Q: The target is a bacterial co-chaperone DjlA N-terminal domain-containing protein.

Target sequence: MRIFPKFRFAEVEDLNPQNILAGLLLAVKGQATNEVELMHLSSNLAGPQSDNYMVKADDLKRLIQTSTRILDNLGLDAFVEQASDILTDRQKLASLVTIMDVCMMENSLLEGEKAIFDKVREGFGISEDELRPFEEMLILKNESSIRLNVLPSSYNRAAEGFRSLV

Starting nanobody, numbered sequentially: QVQLQESGGGLVQAGGSLRLSCAASGTSIFFMVAGWYRQAPGKEREFVATINWVLETEYADSVKGRFTISRDNAKNTVYLQMNSLKPEDTAVYYCAVRKSYDIDNVYWGQGTQVTVSS

Computed backbone of the complex, before any changes:
Amino acid sequence: MRIFPKFRFAEVEDLNPQNILAGLLLAVKGQATNEVELMHLSSNLAGPQSDNYMVKADDLKRLIQTSTRILDNLGLDAFVEQASDILTDRQKLASLVTIMDVCMMENSLLEGEKAIFDKVREGFGISEDELRPFEEMLILKNESSIRLNVLPSSYNRAAEGFRSLV
Amino acid sequence: QVQLQESGGGLVQAGGSLRLSCAASGTSIFFMVAGWYRQAPGKEREFVATINWVLETEYADSVKGRFTISRDNAKNTVYLQMNSLKPEDTAVYYCAVRKSYDIDNVYWGQGTQVTVSS
Repeated sequence: MRIFPKFRFAEVEDLNPQNILAGLLLAVKGQATNEVELMHLSSNLAGPQSDNYMVKADDLKRLIQTSTRILDNLGLDAFVEQASDILTDRQKLASLVTIMDVCMMENSLLEGEKAIFDKVREGFGISEDELRPFEEMLILKNESSIRLNVLPSSYNRAAEGFRSLV
Repeated sequence: QVQLQESGGGLVQAGGSLRLSCAASGTSIFFMVAGWYRQAPGKEREFVATINWVLETEYADSVKGRFTISRDNAKNTVYLQMNSLKPEDTAVYYCAVRKSYDIDNVYWGQGTQVTVSS
């Protein structure tokens, strides 16, 4: 019994650049084991924020729910194919750069995440060479030697931080 | 690797209730779509209920209002509460899970028998 019987959900809503980015990020982070591992994504789904404009939590929740429903119905391959038809070249590149940024903030790209990222990049028709300058810029952006180091949350890491005050 | 273990089946009189459990091991069900299917003797396997990671649900028309699917991510377990059972609910019930983005790669349990006597 090789053919997957589809779990039925409501009809797929129309894709747009916002729910495409959300769905791609959810797919790349598909090894998540709890909601906390996905909460880091919310800041990447909203545009620039200011005192006069803030994206509401309910709007982000609705975006994630909608993207989940579409991804559940289509699967990754069909999702990427439709996304490629809808996004402009600039939006495709911006989406890939955003995904790379999210993965780099976690200080590693898991093997499964890399495979999904490459599938998205290939589906958008964007080469690794085209992304290389942006990858290099993101590495610079995340240079840790110019940042305050976060002490480990464990007792051992806390103890090491205390000793280094000498 | 991924293993699903169903439990909670058995014999029950019409109008009764049962709660099925599906305990997953070898993976987290957190970012998965989970579901229940059933198969009566001589019939094809049919959809019963599904739940995704954001707790959206769908039900077969024949079970709406009587069955409730739920999940407990901390216990890595999916449930099916079956109320107001009818003899036509008699079947082997199967748990299934897949990753939200991966519609082609479904993991199935071995099934648990539910028998509803009139």

A: Every structure and binding outcome here comes from a model, not a measurement.

Q: The first mutant has histidine in place of the binder's Ala34, in CDR1, which has no steady target contact. Would it be preferred over the starting design?

A: No, the starting design is predicted to bind far better and remains the incumbent. No reliable complex emerges. Position 34 probably faces the nanobody's core, where a polar ring may fit poorly.

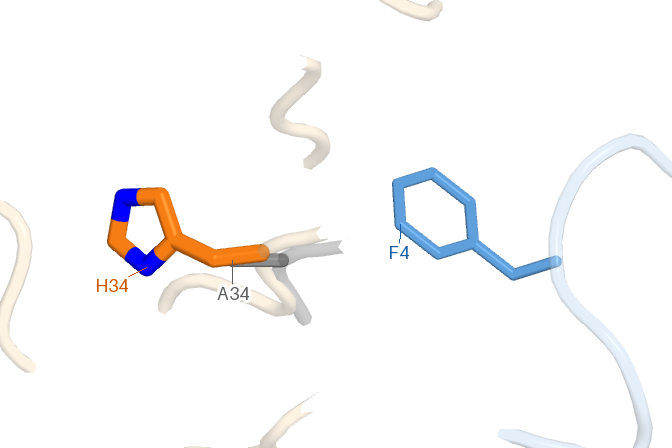
Histidine in place of Ala34 near target Phe4, with the old side chain gray, the new orange and target residues blue. These views use one predicted model apiece and draw its polar contacts as dashes; a bond that most other predictions lack is treated as absent in the text.

Q: CDR3's Tyr101 touches target Ala27, Gly30, Leu71, Leu76 and Ile116, and shares a backbone hydrogen bond with Leu76. Briefly: leucine in its place, and binding?

A: Predicted binding is greatly impaired, with no dependable docking. Leucine probably cannot fill this largely nonpolar pocket as tyrosine does.

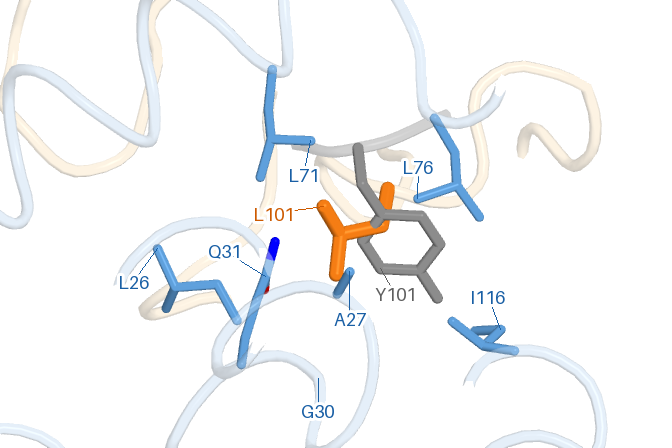
Leucine in place of Tyr101, with target Ala27, Leu71, Leu76 and Ile116.

Q: CDR3's Arg98 lies against target Phe4 and hydrogen-bonds to Asp72's backbone. Any binding penalty from tyrosine in its place?

A: Yes, a predicted penalty. Tyrosine keeps Phe4 but loses the hydrogen bond, and the binder shifts, costing Phe30 some of its contacts. Arginine's bond may help position the binder.

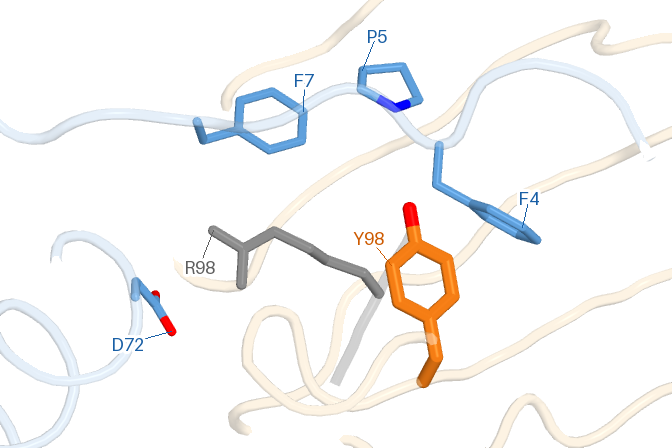
Tyrosine in place of Arg98, with target Phe4 and Asp72.

Q: Val33, in CDR1, touches target Asp72, and Ser100, in CDR3, hydrogen-bonds to it. Do methionine in place of Val33, asparagine in place of Ser100 and methionine in place of pocket-filling Tyr101 render the binder less effective?

A: Yes, far less effective in the model, which finds no convincing arrangement. Losing the ring at 101 is a plausible cause, but the changes cannot be separated.

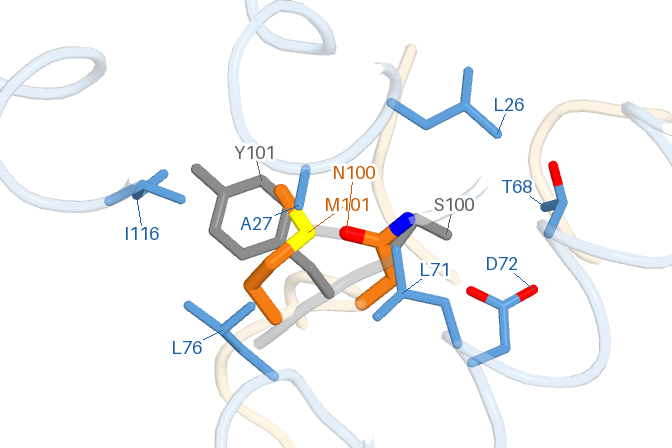
Methionine in place of Tyr101 and asparagine in place of Ser100, with target Leu71, Asp72 and Leu76.

Q: In CDR2, Ile51 grazes target Phe9 and Glu58 contacts Arg8 and Phe9; CDR3's Val106 has no steady partner. Would methionine in place of Ile51, aspartate in place of Glu58 and isoleucine in place of Val106 be preferred?

A: No; neither design is predicted to bind better, so the incumbent stays. Met51 loses touch, Asp58 only brushes target Lys6 and Phe9, and Ile106 reaches Phe4. Gains and losses may cancel.

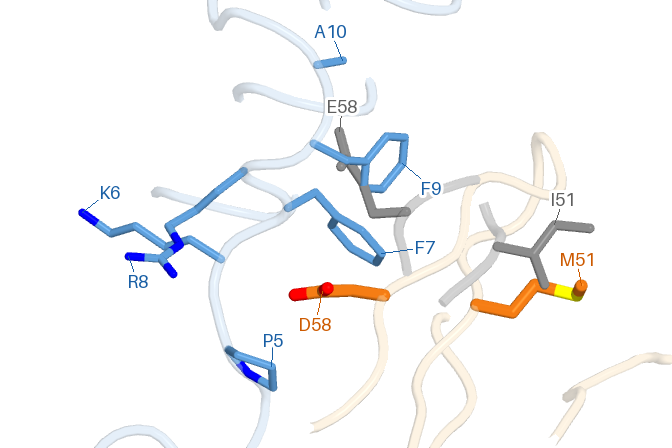
Aspartate in place of Glu58 and methionine in place of Ile51, with target Lys6, Arg8 and Phe9.

Q: CDR2's Glu56 forms a salt bridge with target Arg69. Briefly: aspartate in its place, and binding?

A: Predicted binding improves, and this mutant becomes the incumbent. Asp56 keeps the bridge, hydrogen-bonds to target Gln65 and touches Phe7, while the binder's Thr50 and Asn52 gain Pro5 and Phe7 respectively. The shorter acid may draw CDR2 closer.

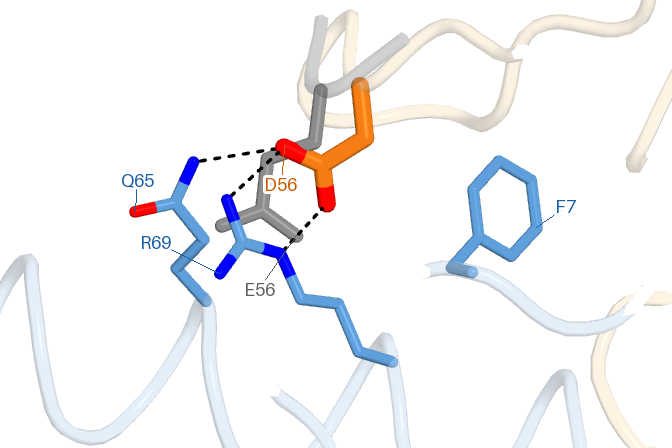
Aspartate in place of Glu56, with target Phe7, Gln65 and Arg69.

Q: CDR1's Phe30 covers target Ala32, Thr33, Asn34, Glu35 and Leu38. Any binding penalty from leucine in its place?

A: Yes, a large predicted penalty. Leu30 holds none of these contacts steadily, and the binder shifts. This patch seems to need a broad, flat ring.

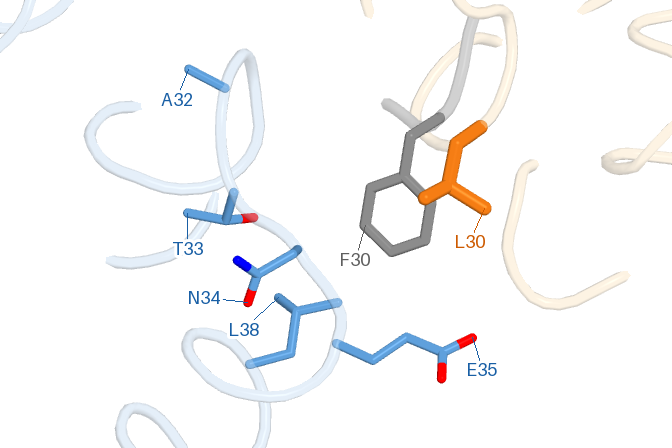
Leucine in place of Phe30, with target Ala32, Thr33, Asn34, Glu35 and Leu38.

Q: Does phenylalanine in place of Ser100, which hydrogen-bonds to target Asp72, render the binder less effective?

A: Yes, less effective by prediction. The ring reaches target Leu26, Thr68 and Leu71, and the binder's Arg98 gains a salt bridge to Asp72. But serine's hydrogen bond goes, as does Asp56's to target Gln65, and here the losses apparently outweigh the gains.

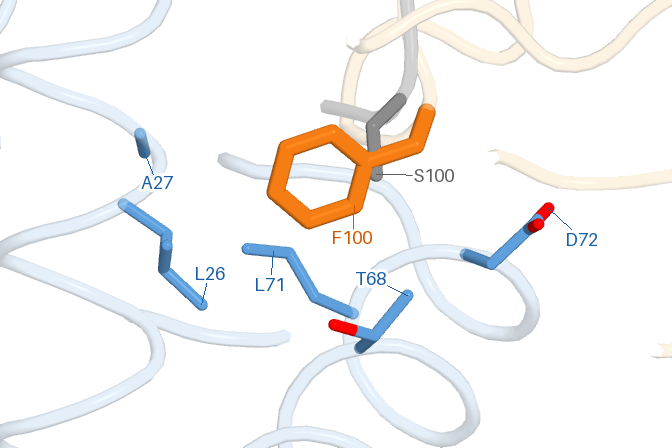
Phenylalanine in place of Ser100, with target Leu26, Thr68, Leu71 and Asp72.

Q: CDR1's Ser28 touches target Thr33, and CDR3's Ile103 touches Leu74 and Gly75. Would aspartate in place of Ser28, leucine in place of patch-covering Phe30 and phenylalanine in place of Ile103 be preferred?

A: No, the incumbent is predicted to bind far better. The mutant has no credible placement. Leu30 is very costly alone, so this says little about the other changes.

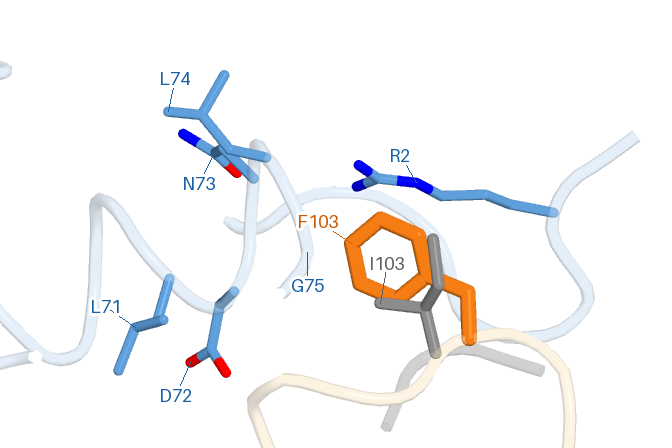
Phenylalanine in place of Ile103, with target Leu74 and Gly75.

Q: The incumbent's Val33 sits against target Phe4, Phe7 and Asp72. Briefly: arginine in its place, and binding?

A: Predicted binding is impaired. Arg33 touches target Phe7, Arg8, Phe9 and Asp72, but leaves Phe4 and forms no salt bridge. Its charge may be poorly compensated here.

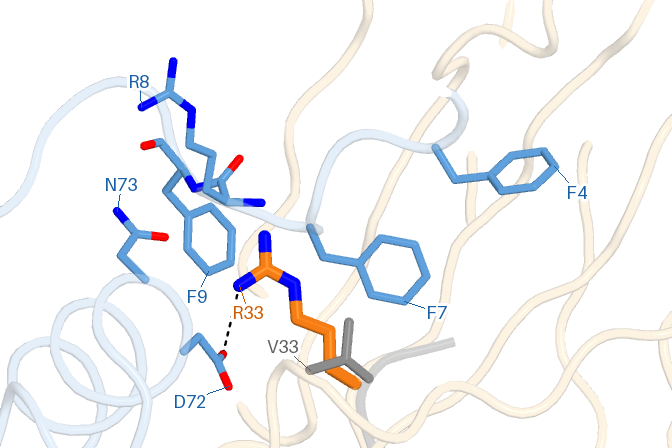
Arginine in place of Val33, with target Phe4, Phe7, Arg8, Phe9 and Asp72.

Q: Arg98 bonds to target Asp72's backbone, Tyr101 fills its pocket, and Ile103 meets target Leu74 and Gly75. Any binding penalty from aspartate in place of Arg98, histidine in place of Tyr101 and tyrosine in place of Ile103?

A: Yes, a large one in the model. Asp98 only skims the target's N-terminus, His101 retains just Ala27 and Leu71, and Tyr103 disengages. CDR3 appears to lose its hold, though no single change can be blamed.

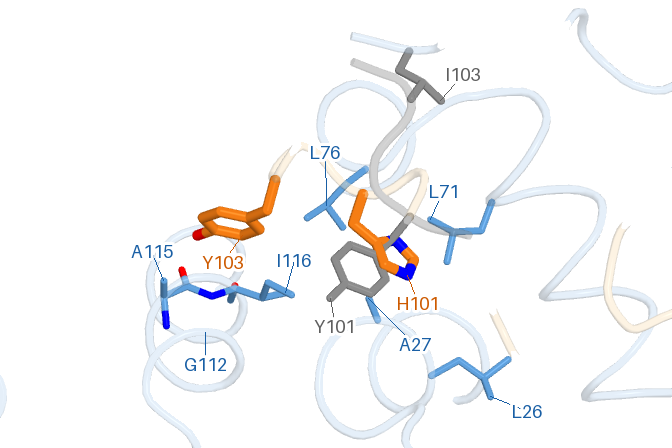
Histidine in place of Tyr101 and tyrosine in place of Ile103, with target Ala27, Leu71 and Leu76.

Q: Does tryptophan in place of Tyr101, in the pocket by target Leu71 and Ile116, render the binder less effective?

A: Yes, it is predicted to be less effective, though less drastically than leucine. Tryptophan preserves the pocket contacts and backbone hydrogen bond, while the binder's Phe30 loses target Ala32. The contacts hardly explain the drop; the larger ring may fit less comfortably.

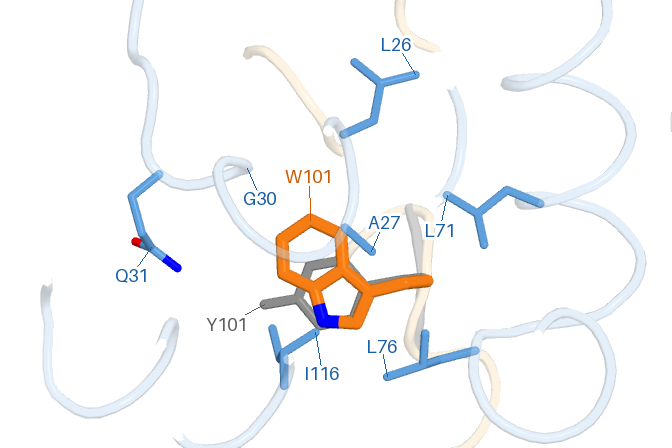
Tryptophan in place of Tyr101, with target Ala27, Gly30, Leu71, Leu76 and Ile116.

Q: Would tyrosine in place of Ser28, which touches target Thr33, be preferred?

A: No, the incumbent is expected to bind better. Tyr28 still reaches only Thr33, and the binder's Asp56 loses its bond to target Gln65. The added bulk seems to buy nothing.

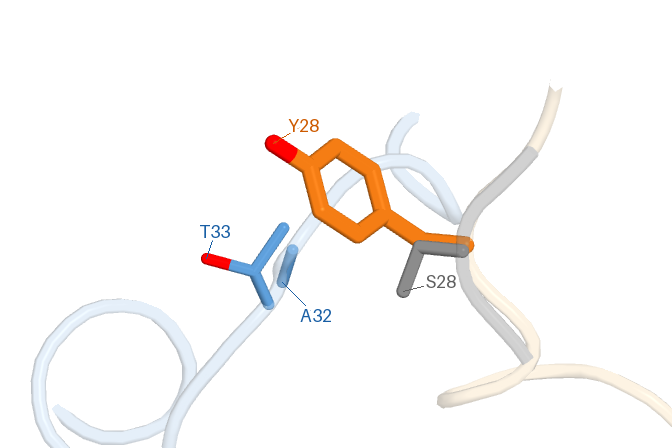
Tyrosine in place of Ser28, with target Ala32 and Thr33.

Q: Briefly: alanine in place of Val33, beside target Phe4, Phe7 and Asp72, and binding?

A: Predicted binding falls sharply. Alanine retains only Phe4, and elsewhere the binder's Trp53 and Ile103 lose target Leu26 and Leu74 respectively. A methyl group probably leaves this central site underfilled.

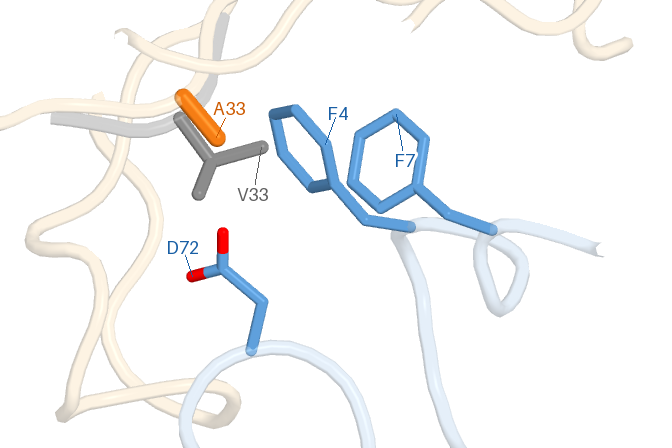
Alanine in place of Val33, with target Phe4, Phe7 and Asp72.

Q: Ser28 touches target Thr33, CDR2's Val54 touches Thr68, and Ser100 bonds to Asp72. Any binding penalty from glycine in place of Ser28, alanine in place of Val54 and arginine in place of Ser100?

A: Yes, a large predicted penalty, with no trustworthy complex. Glycine may loosen CDR1, alanine offers less surface, and arginine may suit the nearby target leucines poorly, but none is isolated.

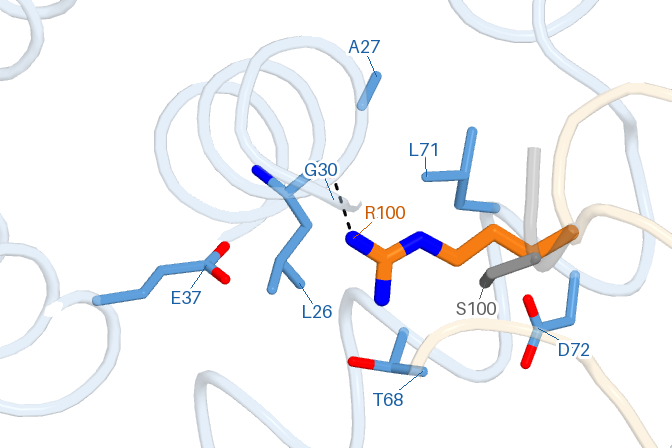
Arginine in place of Ser100, with target Leu26, Thr68, Leu71 and Asp72.

Q: Val33 contacts target Phe4, Phe7 and Asp72, Ala34 grazes Phe4, and Ser100 bonds to Asp72. Do arginine in place of Val33, leucine in place of Ala34 and phenylalanine in place of Ser100 render the binder less effective?

A: No, it is predicted to be more effective and becomes the incumbent. Arg33 keeps valine's contacts, hydrogen-bonds to target Pro5's backbone and forms a salt bridge with Asp72, as does the binder's Arg98. Phe100 meets target Leu26, Thr68 and Leu71, while Leu34 still only grazes Phe4.

Arg33 and Phe100 each fare worse alone, so context matters. Perhaps removing serine frees Asp72 for arginine, or Leu34 adjusts the loops from beneath; no mutant distinguishes these explanations.

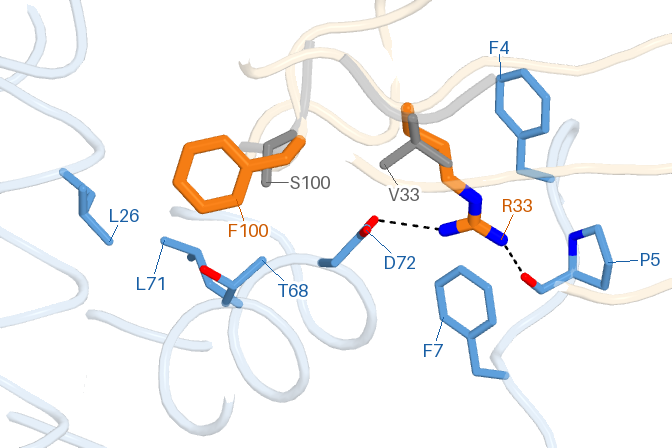
Arginine in place of Val33 and phenylalanine in place of Ser100, with target Pro5, Leu26, Leu71 and Asp72.

Q: Would proline in place of Leu34, which just brushes target Phe4, be preferred?

A: No, the incumbent is predicted to bind far better. Contacts are essentially unchanged and don't explain this. Proline lacks a backbone NH and may distort the strand carrying Arg33.

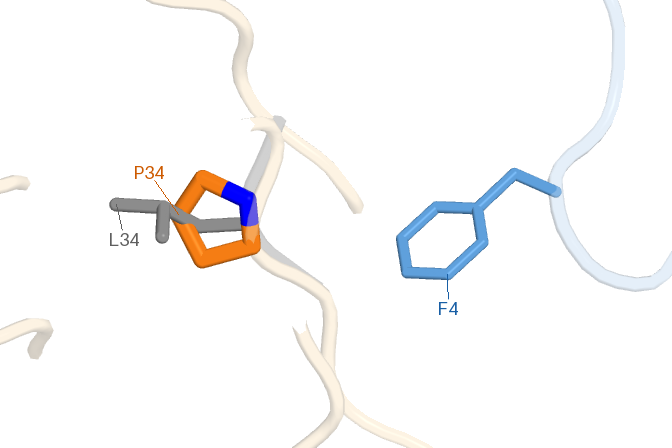
Proline in place of Leu34, near target Phe4.

Q: CDR1's Phe31 touches target Leu26, Gly30, Gln31, Ala32 and Leu38. Briefly: leucine in its place, and binding?

A: Predicted binding improves, and this mutant becomes the incumbent. Leu31 keeps only Gly30 and Leu38, but the binder's Ser28 and Phe30 regain target Thr33 and Glu35 respectively. The smaller side chain may let CDR1 settle beside the bulky Phe100.

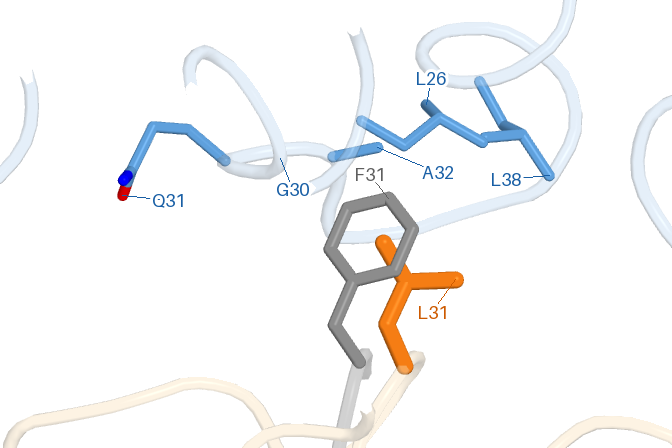
Leucine in place of Phe31, with target Leu26, Gly30, Gln31, Ala32 and Leu38.

Q: Which design is best overall?

A: That last mutant, predicted to bind far better than the start, with a confidently modelled interface. It carries Leu31, Arg33, Leu34, Asp56 and Phe100.

Final sequence: QVQLQESGGGLVQAGGSLRLSCAASGTSIFLMRLGWYRQAPGKEREFVATINWVLDTEYADSVKGRFTISRDNAKNTVYLQMNSLKPEDTAVYYCAVRKFYDIDNVYWGQGTQVTVSS

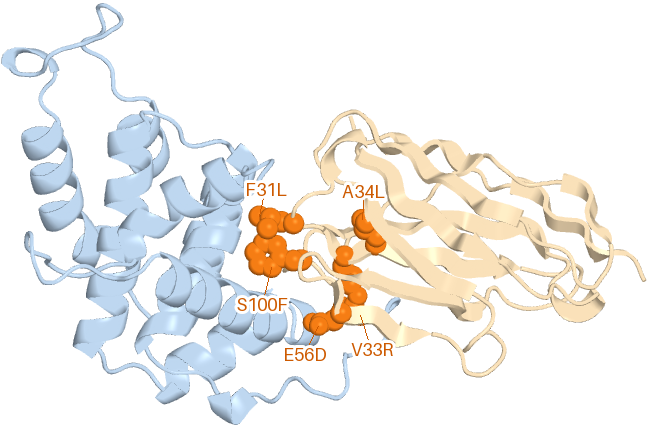
The final complex, with the target pale blue, the binder pale orange and side chains differing from the start as orange spheres.

Q: What does this target want from a binder?

A: The predictions favor phenylalanine at binder position 30, over target Ala32 to Glu35 and Leu38, and tyrosine at 101, in the pocket of Ala27, Leu71, Leu76 and Ile116. They favor arginines at 33 and 98 pairing with target Asp72, with Arg33 helping only in the combination with Leu34 and Phe100. In that setting, leucine beats phenylalanine at 31.

A short acid at 56 suits target Arg69. The binder's Trp53, never varied, lies against target Leu38, Ile64, Gln65 and Thr68, while framework Tyr37 and Phe47 help hold the target's N-terminal segment.

The predictions disfavor leucine at 30, leucine or tryptophan at 101, alanine at 33, tyrosine at 28 or 98, and histidine or proline at 34.